# Side-chain substitutions in a minibinder for an archaeal adenylate cyclase

The target was a class IV adenylate cyclase from Archaea.

Target sequence: MLEIEAKARVRDLSEIEEKLVELKAEFIKEEEQEDLYFNHACRDFSKTDEALRLRKVGEKTFLTYKGAKIEKLTKTREEYEVEVDNFNNAKKILEKLGFKEVVKVKKKRRYFRLKEYLVYLDEVQKLGSFVEIEKKANEYDPKELIEFLKALGAEDIERRSYLELLLSESL

Starting binder sequence: MSEARREEILAEMRREIRKYAGDPDIRLFFFISKLRRGRALLYFLRKKGDRQRSHYIARLSEAEAEEMKALGEELIREAQ

All structures and changes in binding described here were predicted by computation, and none was measured experimentally.

## 1. F31L/Q52I

The binder substitutions F31L/Q52I were predicted to impair binding severely relative to the starting design. F31, on the binder's first strand, had rested against target F27 and E30, while Q52, on the third, hydrogen-bonded to the backbone of target I28. Leucine lacks the aromatic face and isoleucine the polar amide, so either loss could have mattered. The variant could not be placed reliably on the target, and the starting design remained the current lead.

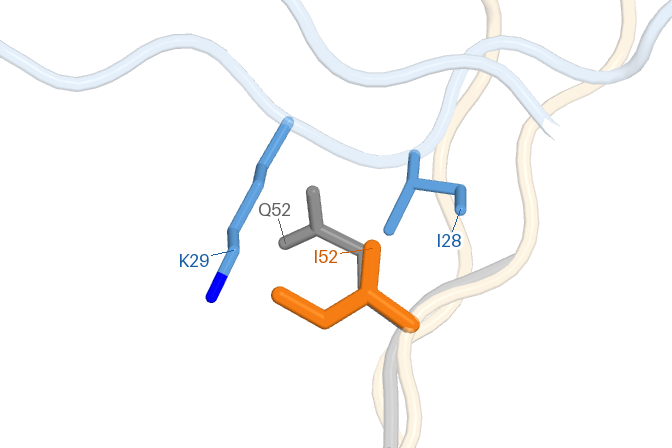
Binder Q52I near target I28 and K29, overlaid on the earlier design's pose, with the old side chain in gray, the new one in orange and target residues in blue. Each close-up shows one of several predicted models, with close polar atoms joined by dashes; a bond that most other predictions lack is treated as absent in the text.

## 2. L35Y/R37N

The calculation favored L35Y/R37N. On the binder's first strand, L35 had touched target S14 and E18. Tyrosine instead lay against target L13, S14, E17 and R110 and hydrogen-bonded to E17 and R110, suggesting that a ring with a polar tip suited this partly charged site.

In the adjoining binder loop, R37 had lacked a steady partner, whereas N37 hydrogen-bonded to target S14. Binder R36 gave up its salt bridge to target D12 and its backbone bond to S14. The effects of the substitutions could not be separated, and both were carried forward in the current lead.

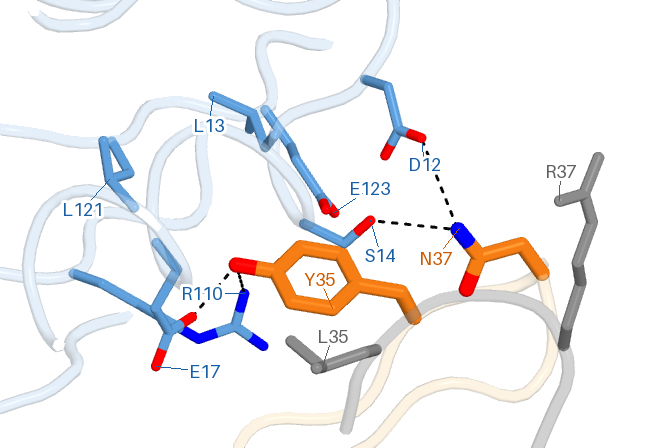
Binder L35Y/R37N with target D12, L13, S14, E17 and R110.

## 3. F31Y/S54Y

F31Y/S54Y was predicted to bind worse than the current lead. Binder Y31 stayed against target F27 and hydrogen-bonded to E30. On the binder's third strand, Y54 also kept contact with target F27, but lost the hydrogen bonds that S54 had made to E26 and the F27 backbone. A bulky ring may have prevented the close approach of the strands that serine allowed. Binder Y35 also lost its hydrogen bond to target R110.

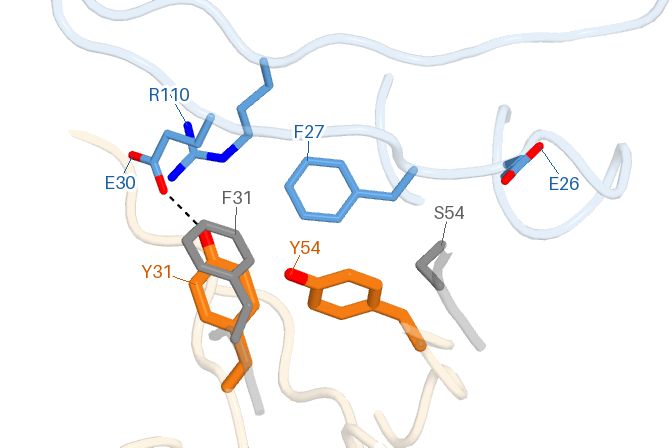
Binder F31Y/S54Y with target E26, F27, E30 and R110.

## 4. L41K/S54T

L41K/S54T was strongly disfavored by the calculation. Binder L41, on the second strand, had lain against target E17 and E18, and binder S54 had bonded to target E26 and F27. Lysine might seem a good partner for glutamates, and threonine keeps a hydroxyl, although its extra methyl group could crowd the neighboring strand. No dependable model of the complex emerged, so the cause stayed uncertain.

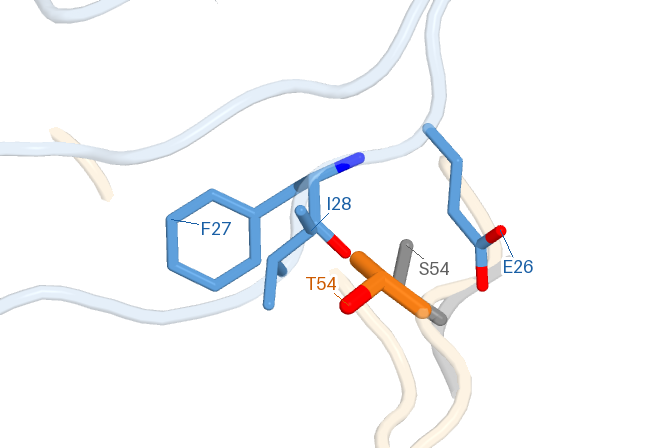
Binder S54T, overlaid on the earlier design's pose, beside target E26, F27 and I28.

## 5. S54N/R59N

The S54N/R59N variant was expected to be a weaker binder. Its N54 only grazed target F27 and made none of serine's hydrogen bonds. Farther along the third strand, binder R59 had formed a salt bridge with target E18, which N59 replaced with hydrogen bonds to S14 and E18. Binder F31 also came away from target F27 and E30. The new bonds apparently did not compensate for the lost charge pairing and strand contacts.

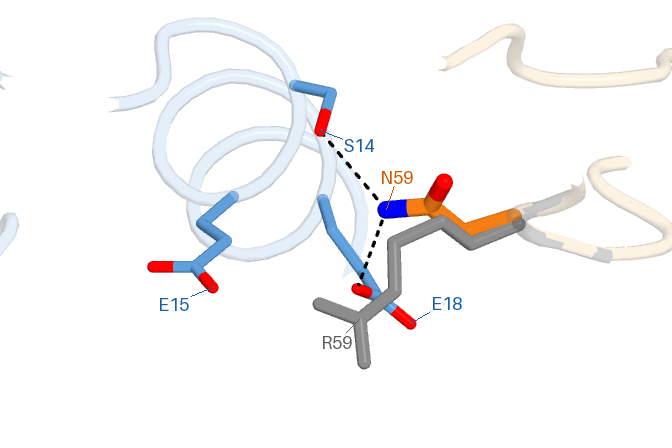
Binder R59N near target S14, E15 and E18, with the old binder superimposed on the new pose.

## 6. K34R/Y35L

K34R/Y35L was predicted to be very harmful. The backbone of binder K34 had hydrogen-bonded to target R110, which R34 scarcely reached. Binder L35 returned to target S14 and E18, without tyrosine's hold on L13, E17 and R110. Binder N37 was still present but no longer bonded to target S14, which suggested that its contact depended on how the preceding strand was seated.

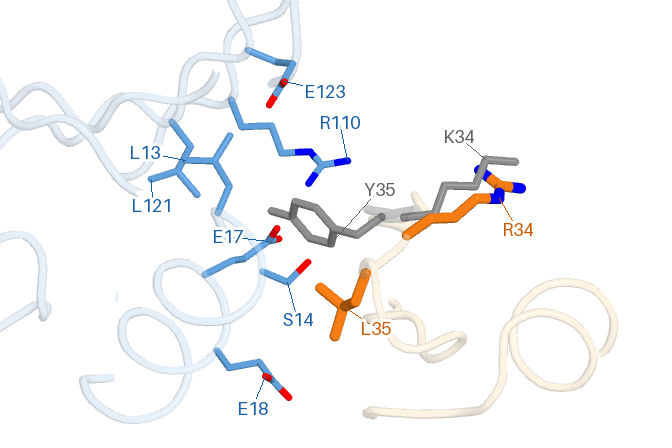
Binder K34R/Y35L with target L13, S14, E17, E18 and R110.

## 7. Y35I/R39A

Much worse binding was predicted for Y35I/R39A. Like leucine, binder I35 touched target S14 and E18 and had no hydroxyl to offer E17 or R110. On the binder's second strand, alanine removed the hydrogen bond from R39 to target S14 and its salt bridge to E18. Both substitutions thus stripped polar partners from a polar surface, a plausible reason for the decline.

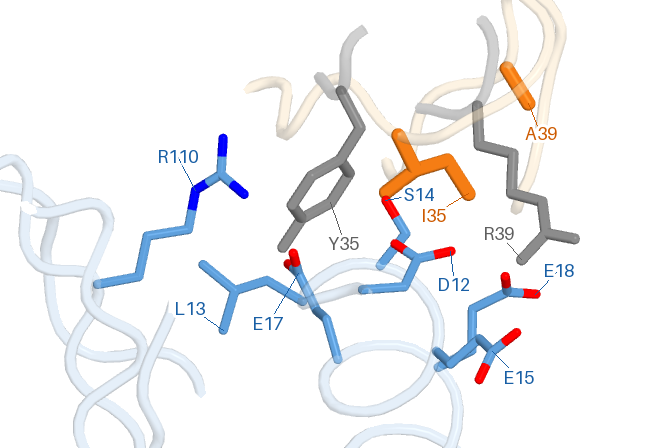
Binder Y35I/R39A with target L13, S14, E17, E18 and R110.

## 8. Y35Q/L41F

The calculation strongly disfavored Y35Q/L41F. Binder Q35 hydrogen-bonded to target E17 and the S14 backbone, but lacked tyrosine's contacts with L13 and R110. Binder F41 kept leucine's contacts with target E17 and E18 and extended to V21. Any benefit from that wider coverage appeared to be outweighed by the loss of tyrosine.

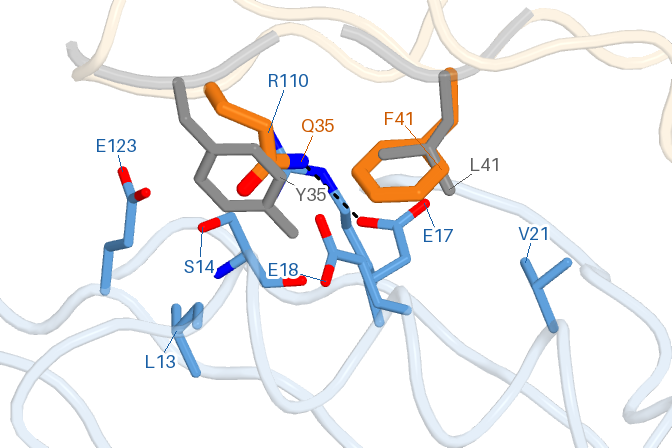
Binder Y35Q/L41F with target L13, S14, E17, E18, V21 and R110.

## 9. F31L/Q52I

F31L/Q52I, now made in the design carrying Y35 and N37, was predicted to impair binding greatly. Neither new side chain held a steady contact, so the packing against target F27 and E30 and the bond to the I28 backbone were gone. Binder Y35 and R36 picked up contacts with target E123, but these apparently could not replace the attachment along the target strand.

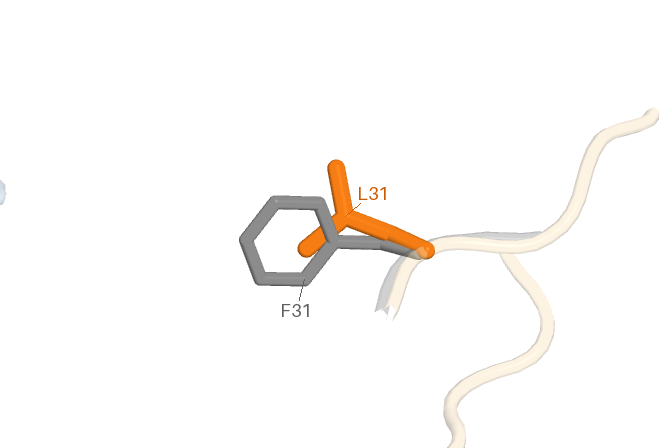
Binder F31L, with the old binder superimposed on the new pose and no target residue near enough to be drawn.

## 10. N37K/Q52W

N37K/Q52W was expected to be a far weaker binder. It removed the binder amides that had hydrogen-bonded to target S14 and the I28 backbone, respectively. A long cationic chain and a bulky indole may have been poor replacements for these compact polar groups, but the bound arrangement was too uncertain to reveal what either did.

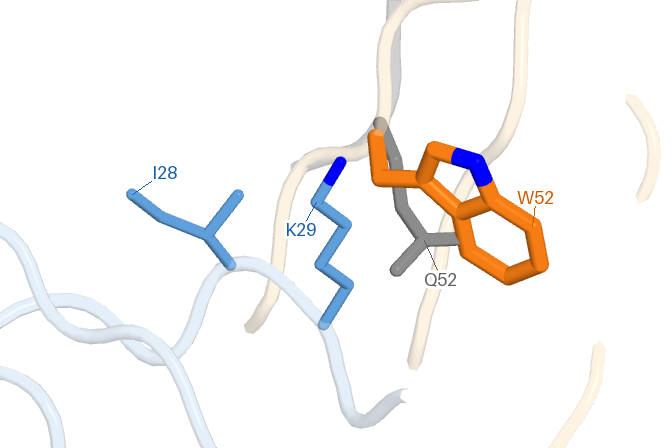
Binder Q52W, overlaid on the earlier design's pose, beside target I28 and K29.

## 11. S33N/L41R

S33N/L41R was predicted to be harmful. On the first strand, binder N33 preserved serine's hydrogen bonds to target E17 and R110 and added packing against E17 and F27. Binder R41 kept leucine's contacts while gaining hydrogen bonds to target S14 and a salt bridge to E18.

These local gains did not explain the result. However, binder N37 lost its bond to target S14 and binder R39 its salt bridge to target E18, so the new arginine may have competed for partners that were already engaged.

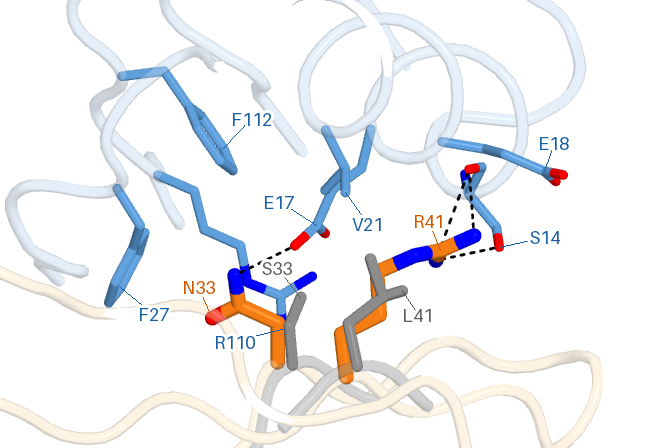
Binder S33N/L41R with target S14, E17, E18, F27 and R110.

## 12. Y35P/R39L

A large loss of binding was predicted for Y35P/R39L. Proline removed the ring and hydroxyl that had engaged target L13, S14, E17 and R110, and its constrained backbone may also have distorted the binder's first strand. Leucine could not reproduce the polar bonds from binder R39 to target S14 and E18. There was no reliable bound structure against which to check these explanations.

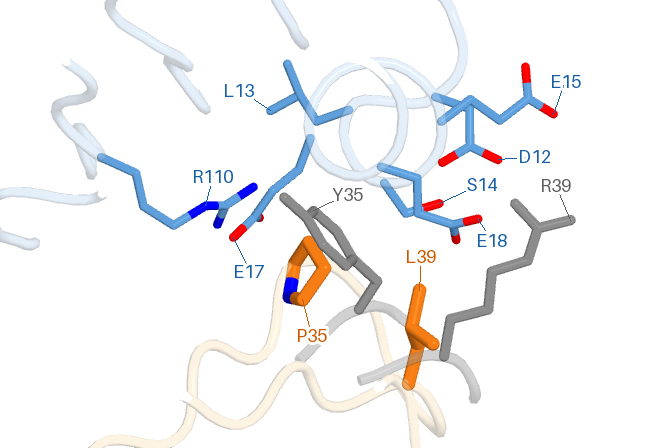
Binder Y35P/R39L with target L13, S14, E17, E18 and R110.

## 13. Y35V/Q52F

Y35V/Q52F was predicted to bind much worse, and its position on the target was unresolved. Valine generally suits strands, but was probably too short and nonpolar to link target E17 and R110 as tyrosine had. Phenylalanine had no counterpart to the glutamine amide that bonded to the backbone of target I28.

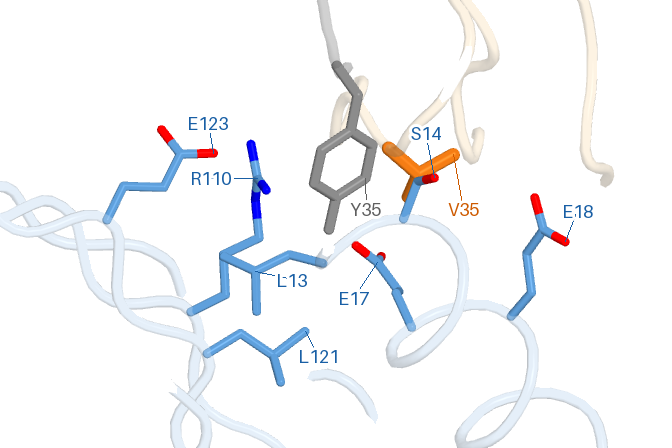
Binder Y35V, overlaid on the earlier design's pose, near target L13, S14, E17, E18 and R110.

## 14. Y35Q/R59N

The Y35Q/R59N pair was heavily disfavored by the calculation. Binder Q35 hydrogen-bonded to target S14 and E17 but again missed L13 and R110, suggesting that polarity alone could not stand in for tyrosine. Binder N59 only brushed target E18, and the salt bridges to that glutamate from both binder R59 and R39 disappeared.

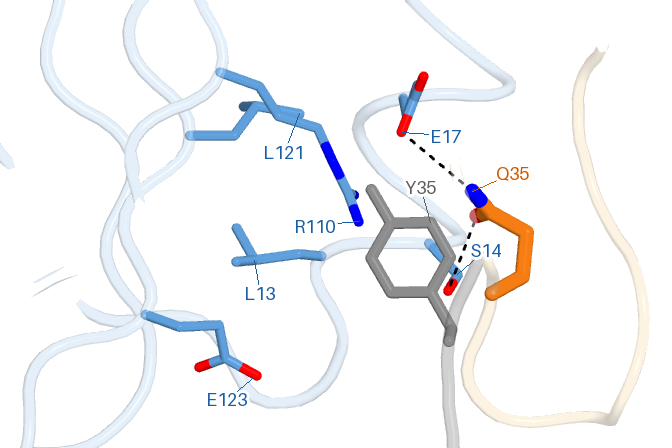
Binder Y35Q with target L13, S14, E17 and R110.

## 15. M13I/L41F

M13I/L41F was predicted to improve binding. Position 13, in the binder's first helix, had no steady target contact before or after. Binder F41 retained leucine's contacts with target E17 and E18 and added S14 and V21, while binder Y43 gained contact with target F112. With binder Y35 retained, unlike in variant 8, broader coverage of the target helix was a plausible source of the gain, although an indirect effect of M13I could not be excluded. Both substitutions were kept.

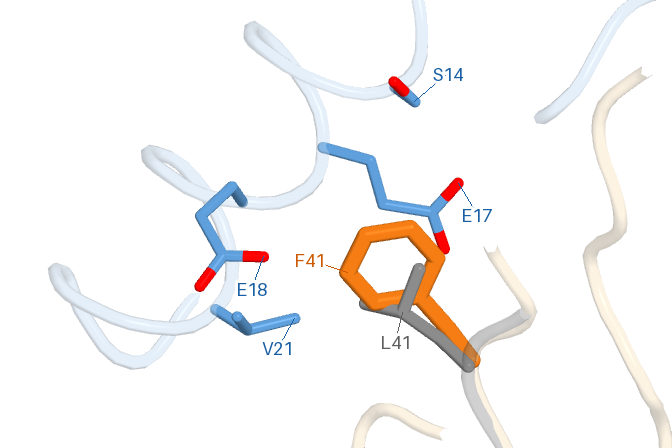
Binder L41F with target S14, E17, E18 and V21.

## What the predictions favored

The best design overall was variant 15, which carried M13I/L35Y/R37N/L41F and was predicted to bind far better than the starting design.

Final binder sequence: MSEARREEILAEIRREIRKYAGDPDIRLFFFISKYRNGRAFLYFLRKKGDRQRSHYIARLSEAEAEEMKALGEELIREAQ

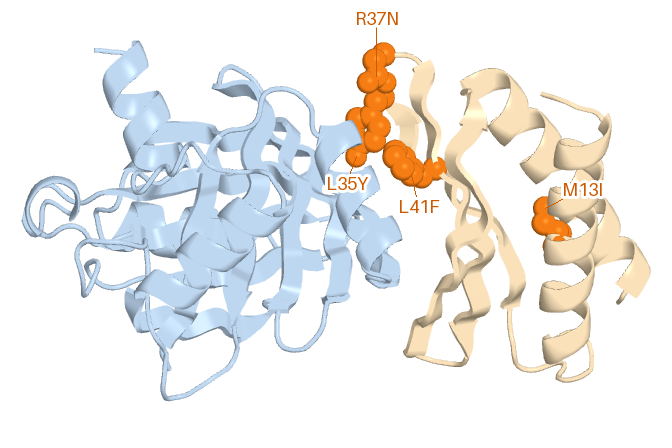
The whole final complex, with the target in pale blue, the binder in pale orange and side chains that differ from the start as orange spheres.

Around the target helix and nearby R110, the predictions favored aromatic side chains surrounded by polar partners. Binder Y35 combined ring packing with hydrogen bonds to target E17 and R110, and binder F41 covered the target helix from S14 to V21. Binder S33 and Y43 supplied hydroxyls to target E17, binder N37 and R39 bonded to target S14, and binder R59 provided a positive charge for target E18.

Along the target strand from E26 to E30, the favored binder kept an aromatic F31, a hydrogen-bonding amide at Q52 and a small S54. Binder R53, which was never varied, formed a salt bridge with target E26.

Because substitutions came in pairs, individual preferences remained inferences. The most consistent warning was against replacing binder Y35, since every variant that did so was strongly disfavored. The predictions also went against designs that enlarged binder S54, made Q52 hydrophobic, put a positive charge at position 41, or removed the F31 ring or the charge of R39 or R59.